Client: What is the target, and how does the starting design sit on it?

Consultant: The target is a resolvase/invertase-type recombinase catalytic domain-containing protein from Myxococcota, possibly just one domain of it. The structures and binding effects here come from prediction, not measurement, so treat them as plausible guesses.

Target sequence: MDPVWQRLWLRCQQHDWQSLAFIGSSKRDPDGVLEIAHGMARLASELGQELTVFDARNLGLKDMGRMLAQIQSITSRGKRCIVVLKLVTENATTVPMAQNVDAALLGVFIGETSVIAASRTVDEVGRPKFLGSVVLNASLAK

Starting 85-residue minibinder: SEVEKLSEALLKALSKGEAYAAMDFDIEGLAKLIKLLNKYYNKAKKGKFDKEAREEFIEELEELADEMSDEYDDFFDDILDKLEN

Here is the predicted structure of the unmutated complex.
């Protein structure tokens, strides 16, 4: 089986974006989406392409402007970036960050994501932003 | 018991750390998928995923797979295969 980030990378390249948000929809697995984003960045590097990953899951409002400037600097040079965001109810910056990038993917965690959390994320960010989704198997707590 | 074995098999099938990507966004289908998975995941966590529940889950998975785009086929095929093996 191919790793998910390999298939995700190939499919994402068929779309026009320079900044792409990965938005988690569960409180309990904030690292799963970040791991996918890093996998994509490693694959991009192996293919000679630059893909910067911004971990914005705990980004404060005071730092949002600086991160958006960094993103714009990268995209103005024709390079791409991924911005990892957590559930819209868990960080006030998630919605404005997602609205200020080109496109988004919704992260769905089996056993953890609720319909309400996923639907609210899409409603608050804006459905047209979403290119697709990533469905992640949850690790079972013992 | 048979119900405990079936419950453990579902939890295993849904918990192995794989991820599936779909580049066709369908929030209505995703909401149905989330609801379906949560229903049977919770039954399995309680040890109540019996043979009838398994048959219902498979039927609902196949029906939802037909409704959603083929971008989700890898997910549906993998889960159905794990339930049958």
């Amino acid at each position: 089986m191919d790793p998910v980030w390999q298939r995700l990378w190939l499919r994402c390249q068929q779309h026009d974006w320079q900044s792409l948000a990965f938005i988690g929809s569960s409180k309990r697995d904030p690292d799963g989406v970040l791991e996918i984003a890093h996998g994509m960045a490693r694959l991009a590097s192996e293919l000679g392409q630059e893909l910067t990953v911004f971990d914005a899951r705990n980004l404060g409002l005071k730092d949002m402007g600086r991160m958006l400037a960094q993103i714009q600097s990268i995209t103005s040079r024709g390079k791409r970036c991924i911005v990892v965001l957590k559930l819209v109810t868990e960080n006030a910056t998630t919605v404005p960050m997602a609205q200020n990038v080109d496109a988004a993917l919704l992260g769905v965690f089996i056993g953890e994501t609720s319909v309400i959390a996923a639907s609210r994320t899409v409603d608050e960010v804006g459905r047209p932003k979403f290119l697709g989704s990533v469905v992640l198997n949850a690790s079972l707590a013992k | 018991s048979e119900v405990e074995k079936l419950s453990e098999a579902l939890l295993k099938a849904l918990s192995k750390g794989e991820a599936y990507a779909a580049m066709d966004f369908d929030i209505e289908g995703l909401a149905k998928l989330i609801k379906l998975l949560n229903k049977y995941y919770n039954k399995a966590k309680k040890g109540k995923f019996d043979k009838e529940a398994r048959e219902e889950f498979i039927e609902e998975l196949e029906e939802l797979a037909d409704e959603m785009s083929d971008e989700y086929d890898d997910f549906f095929d993998d889960i159905l295969d794990k339930l049958e093996n």

The binder's short strand pairs with the target's through backbone hydrogen bonds, Tyr20 to target Val135 and Ala22 to target Ser133. Just beyond it, binder Met23 and Phe25 rest on largely nonpolar surface. The binder's second helix runs from target Val122 to the loop around Ile110, while its fourth offers Glu71 and Asp74 to target Arg11 and Arg7. This design is our initial reference.

Client: What happens with L14I, E28Y and E71D?

Consultant: The variant is predicted to bind more weakly. Binder position 14 now only grazes target Ile110, and Tyr28 cannot replace Glu28's salt bridge to target Arg127. Asp71 keeps its bridge to target Arg11. Either loss could matter.

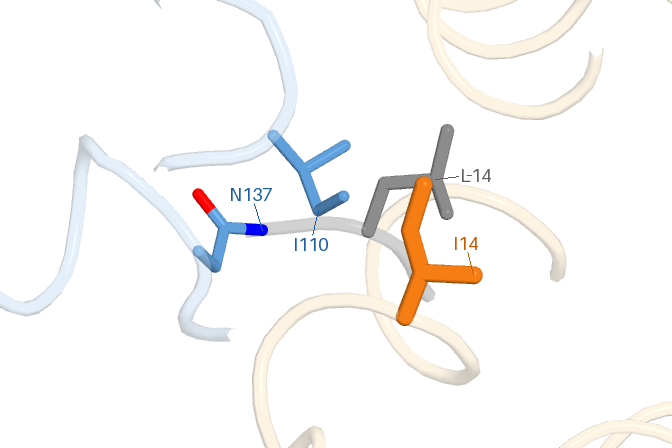
L14I beside target Ile110 and Asn137, with the old side chain gray, the new one orange and target residues blue. Each close-up shows one of several predicted models, with close polar atoms joined by dashes; the text follows the consensus of the predictions, so the two can differ.

Client: And E18I, L30N and D78Q?

Consultant: That variant is far inferior by the score, with no reliable pose. In the reference, binder Glu18 makes a backbone hydrogen bond with target Asn137, Leu30 lies against target Ser133, and Asp78 has no lasting contact. Polar Asn30 may suit a packed position poorly, but the changes can't be separated.

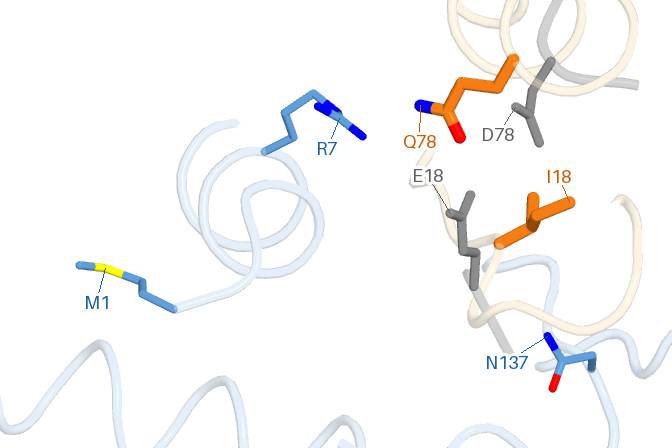
E18I and D78Q with target Met1, Arg7 and Asn137.

Client: What about L11Q alone?

Consultant: The modelled interaction gets weaker. Neither residue at this first-helix position steadily touches the target, though binder Ala19 loses target Val4. The effect may be indirect, with leucine supporting the binder's own fold.

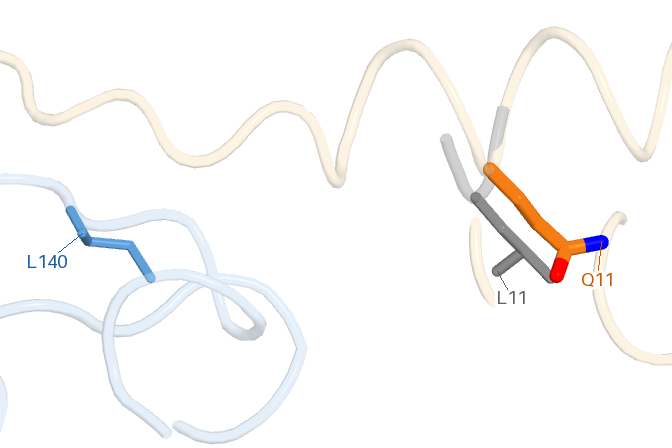
L11Q with target Leu140.

Client: How do A19E, K35F and E71D fare?

Consultant: They are predicted to diminish binding. Unlike alanine, the binder's Glu19 misses target Val4, keeping only Leu136, and neighboring Glu18 loses its backbone bond to target Asn137. Position 35 still just brushes target Val115, and Asp71 retains the salt bridge. A charge beside that nonpolar patch is one possible cause.

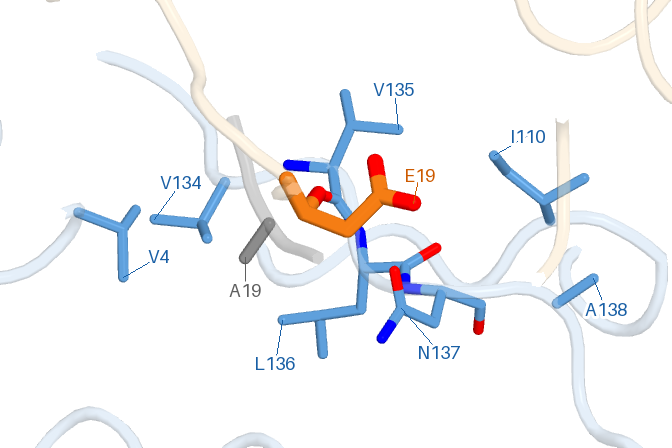
A19E with target Val4, Ile110 and Val134 through Ala138.

Client: What does N38L do?

Consultant: It is predicted to destabilize the complex. Binder Asn38, on the second helix, hydrogen-bonds to the backbone of target Thr113. Leucine's side chain can't do that and finds no steady contact, so a polar anchor seems to be lost.

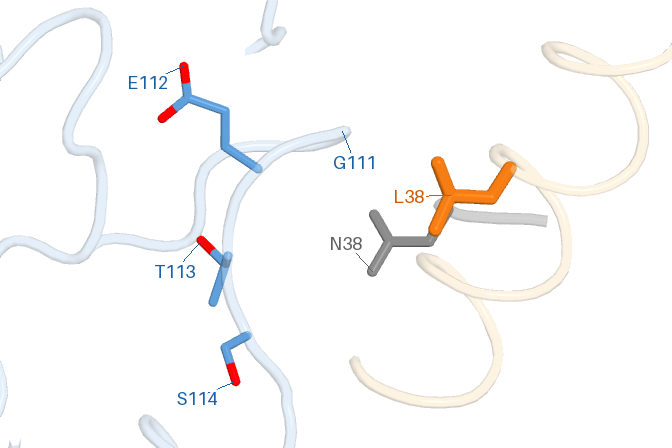
N38L beside target Gly111 through Ser114.

Client: And A21I, in the strand?

Consultant: It is inferior by the score. Binder Ala21 rests on target Leu8, and isoleucine touches Arg7 as well. The extra contact doesn't explain the result, though a bulky branch might crowd the strand pairing.

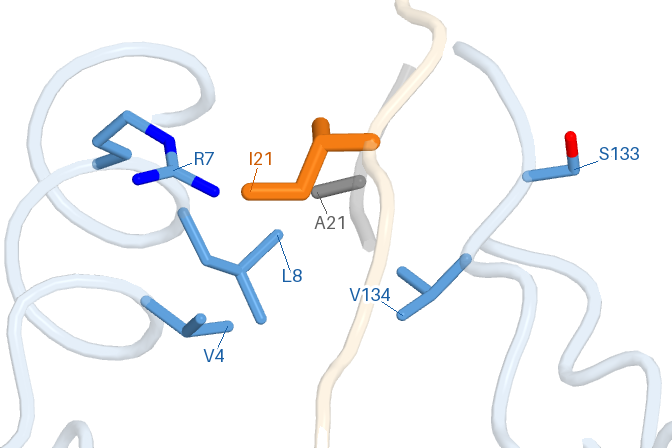
A21I with target Val4, Arg7, Leu8, Ser133 and Val134.

Client: What about I27M?

Consultant: The variant is predicted to bind more tightly and becomes the reference. Binder position 27, on the second helix, trades contact with target Val122 for Ala118. Flexible, unbranched methionine may fit along that target helix more easily. Binder Ala19 also shifts from target Val4 to Ile36.

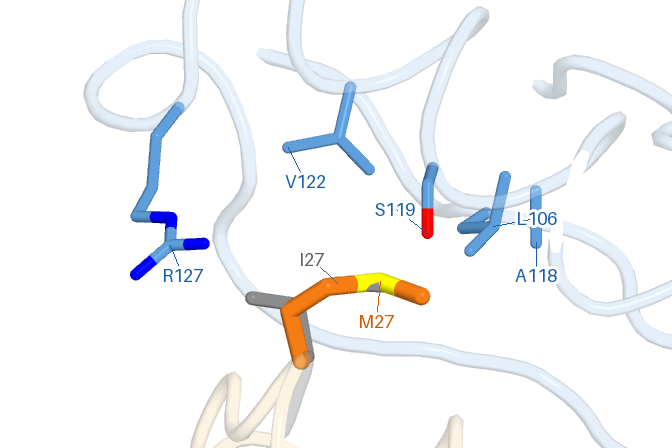
I27M with target Leu106, Ala118, Ser119, Val122 and Arg127.

Client: What follows from L14R, M27P and I34A?

Consultant: The modelled interaction gets much weaker, and no trustworthy pose emerges. In the reference, binder Leu14 meets target Ile110, Met27 meets Ala118, and Ile34 covers Val108 and Thr113 through Val115. Adding charge, putting proline in a helix and shrinking a well-packed side chain could each contribute.

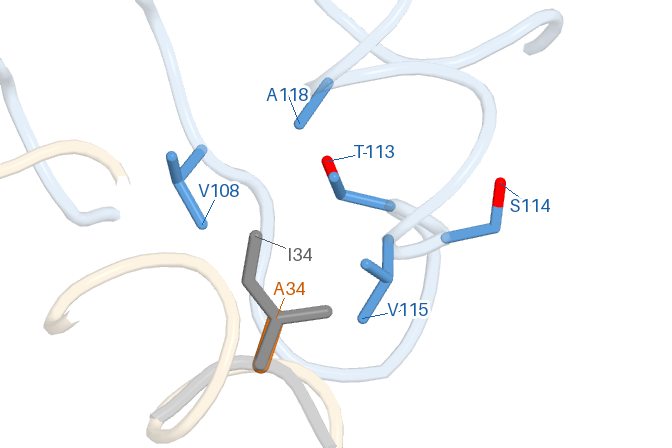
I34A, with the variant laid onto the earlier design's pose, beside target Val108, Thr113, Ser114, Val115 and Ala118.

Client: And L14K, E18F and I34V?

Consultant: They are predicted to diminish binding sharply. Binder Lys14 loses leucine's contacts with target Ile110 and Asn137, and the shorter Val34 no longer reaches target Val108. Phe18 finds target Ile36, where glutamate only skimmed the surface near Asn137. Binder Phe75 also leaves target Ile110, suggesting that the nonpolar cluster there loosens.

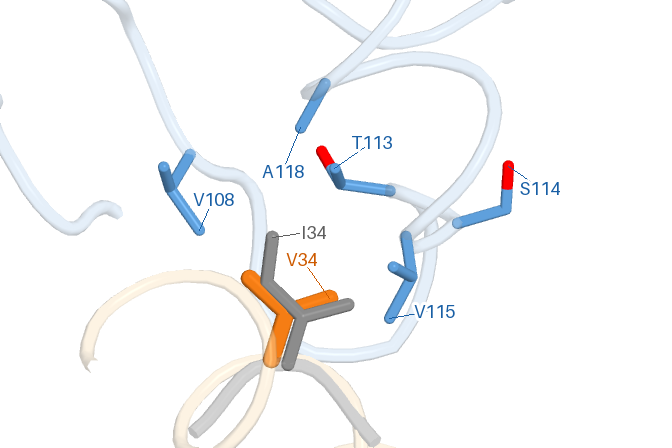
I34V with target Val108, Thr113, Ser114, Val115 and Ala118.

Client: How about A22G?

Consultant: Predicted binding is weaker. The backbone bond to target Ser133 survives, but binder Ala21 loses target Leu8, and Glu71's salt bridge to target Arg11 gives way to a backbone bond. Glycine probably makes the strand too flexible.

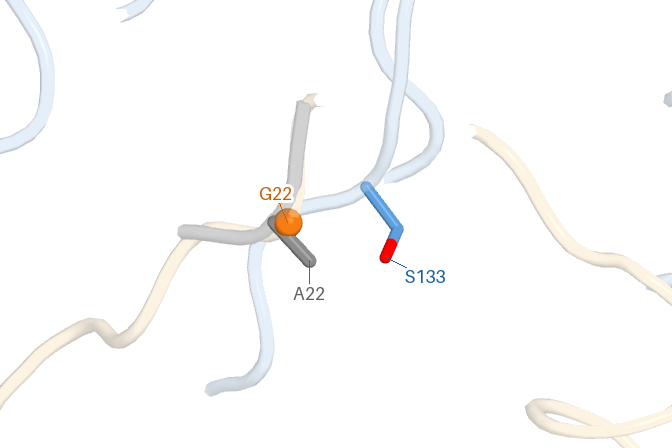
A22G beside target Ser133.

Client: What does L33M give?

Consultant: A variant inferior by the score. On the binder's second helix, methionine reaches target Val135, where leucine had no regular contact. That gain doesn't account for the outcome; leucine may fit the binder's interior better.

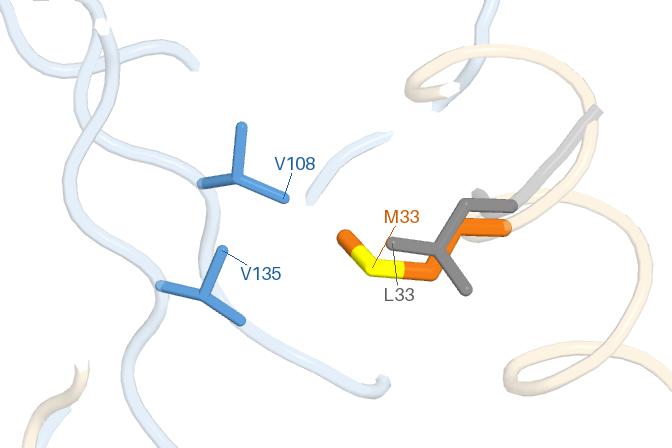
L33M with target Val108 and Val135.

Client: And F75Y?

Consultant: It is predicted to destabilize the complex. Binder Phe75, on the fourth helix, touches target Ile110 and Val135. Tyrosine keeps Val135 and hydrogen-bonds to target Asn137, but gives up Ile110. The new bond apparently doesn't repay the lost nonpolar packing.

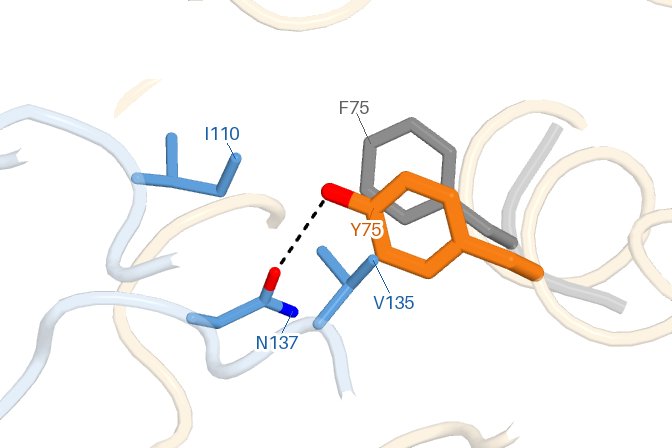
F75Y with target Ile110, Val135 and Asn137.

Client: What about G17A, A19P and Y20E?

Consultant: Together they are predicted to boost binding, and this variant becomes the reference. In the binder's loop, Ala17 makes a backbone bond to target Asn137, which glycine hardly touched. Pro19 leaves target Ile36 for Val4, Leu136 and Leu140, adding a backbone bond to Arg7. Glu20 preserves the strand pairing and forms salt bridges with target Arg7 and Arg11, while binder Asp74 loses its bridge to Arg7. A stiffer loop and complementary charge may both help, but no change is isolated.

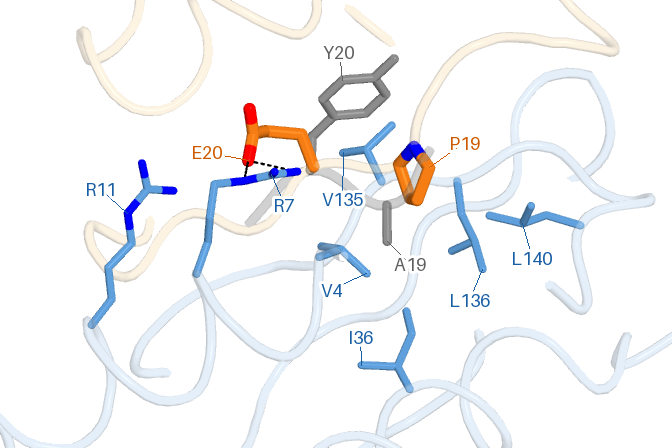
A19P and Y20E with target Val4, Arg7, Arg11, Ile36, Val135, Leu136 and Leu140.

Client: How do E20V, M23D and N42R compare?

Consultant: That variant is predicted to bind far more weakly. Binder Val20 keeps the strand pairing but forfeits both salt bridges. Where Met23 touched target Arg11, Cys12, His15, Leu105 and Leu131, aspartate retains only Arg11. Binder position 42 stays out of steady contact. Lost charge pairing and lost packing are both plausible causes.

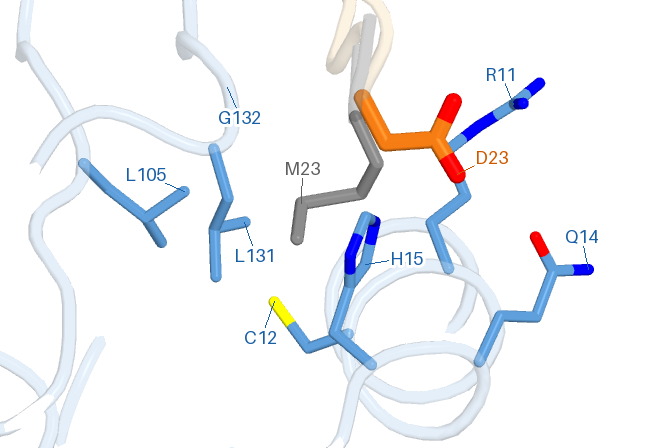
M23D with target Arg11, Cys12, Gln14, His15, Leu105, Leu131 and Gly132.

Client: And N38T?

Consultant: The modelled interaction gets much weaker. Threonine is polar, but presumably too short to reach target Thr113's backbone. As with N38L, that bond disappears and binder Leu14 loses target Ile110, so asparagine seems to supply both the right reach and the right chemistry.

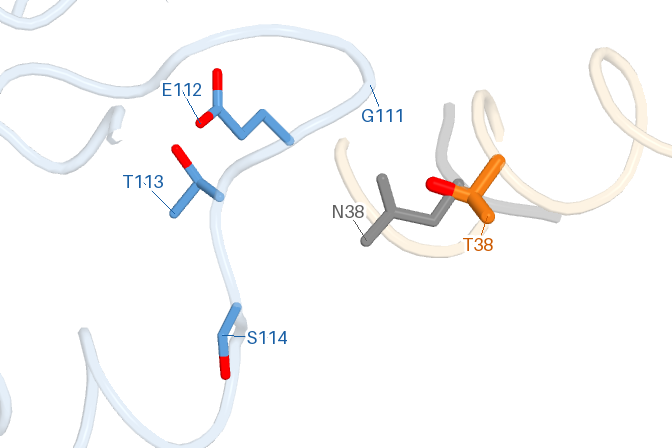
N38T beside target Gly111 through Ser114.

Client: What about L37I?

Consultant: It is inferior by the score. Both residues touch target Ile110 from the binder's second helix, so the contacts offer no explanation. Isoleucine's branching near the backbone may suit the helix less well.

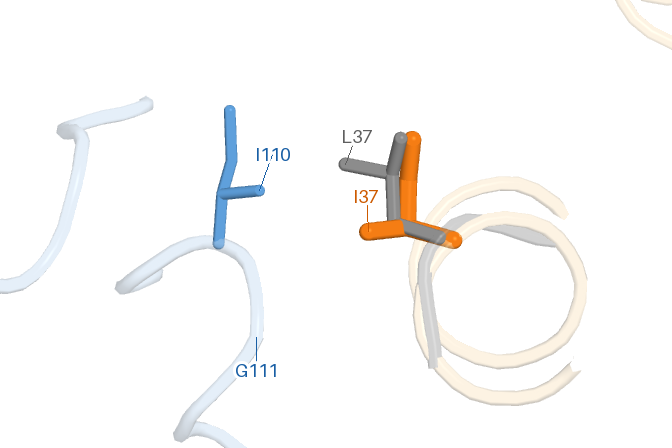
L37I with target Ile110 and Gly111.

Client: What happens with P19V, M23V and E71Y?

Consultant: They are predicted to destabilize the complex greatly. Binder Val19 keeps target Val4 but swaps proline's other contacts for Leu8 and Val134. Val23 only skims the site methionine occupied, and Tyr71 touches target Arg11 without a salt bridge. Binder Glu20 also loses its Arg11 bridge and its backbone bond to target Val135, suggesting a shared disruption around the strand.

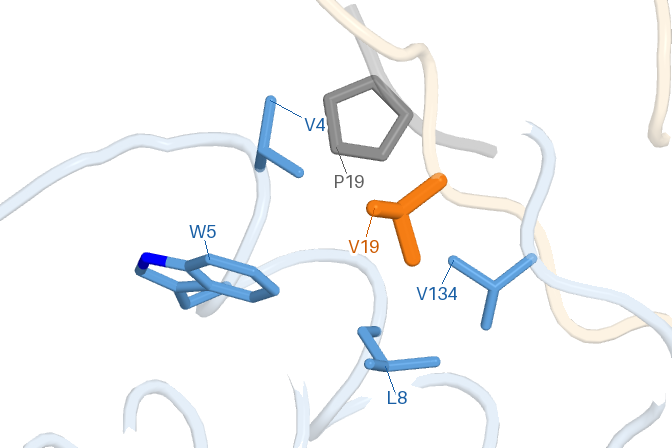
P19V, with the old binder laid onto the new pose, beside target Val4, Trp5, Leu8 and Val134.

Client: And A17D?

Consultant: Predicted binding is far weaker. Binder Asp17 hydrogen-bonds to target Ser139 in place of alanine's backbone bond to Asn137. Binder Pro19 loses its bond to target Arg7, Glu20 its bridge to Arg11, and Ala21 its contact with Leu8. Aspartate seems to pull the loop and strand out of position.

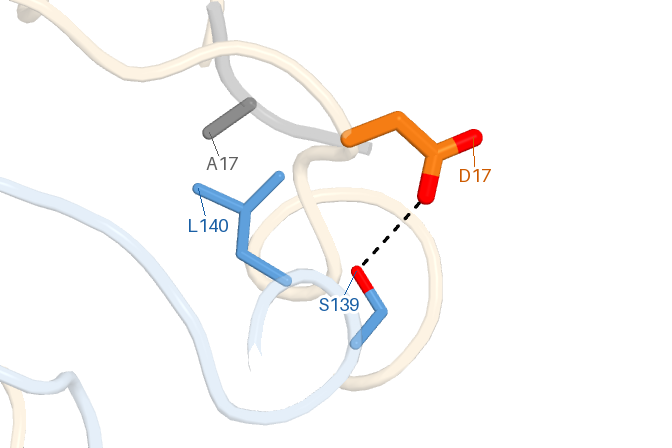
A17D, with the old binder laid onto the new pose, beside target Ser139 and Leu140.

Client: Which design comes out best overall?

Consultant: The one carrying I27M, G17A, A19P and Y20E. It is far superior to the start by the score, and its interface is predicted with confidence.

Final sequence: SEVEKLSEALLKALSKAEPEAAMDFDMEGLAKLIKLLNKYYNKAKKGKFDKEAREEFIEELEELADEMSDEYDDFFDDILDKLEN

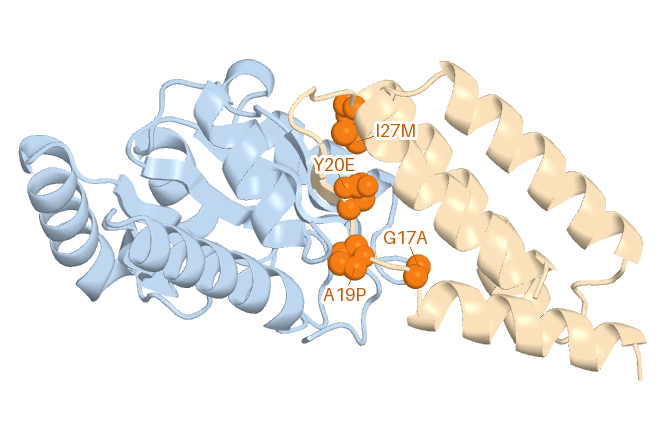
The whole final complex, with the target pale blue, the binder pale orange and side chains that differ from the start as orange spheres.

Client: So what does this target want from a binder?

Consultant: The predictions favor a strand paired with target Ser133 and Val135, with alanines at binder positions 21 and 22. Leading into it, they favor Ala17 and Pro19, with Glu20 facing target Arg7 and Arg11, though those three are supported mainly as a set. Binder Glu71 adds another acid at target Arg11.

Nonpolar side chains carry much of the rest: binder Met23 and Phe25 around target Leu131, Met27 at Ala118, Ile34 at Val108, and Leu14, Leu37 and Phe75 around Ile110. Binder Asn38 supplies the hydrogen bond to target Thr113's backbone.

The predictions argue against glycine at binder position 22, bulk at 21, aspartate at 17, and leucine or threonine at 38. Less certainly, since those changes come in groups, avoid charging or shrinking the nonpolar anchors. An added contact alone is no reason to keep a change, as A21I, L33M and F75Y each make one and are all predicted to bind more weakly.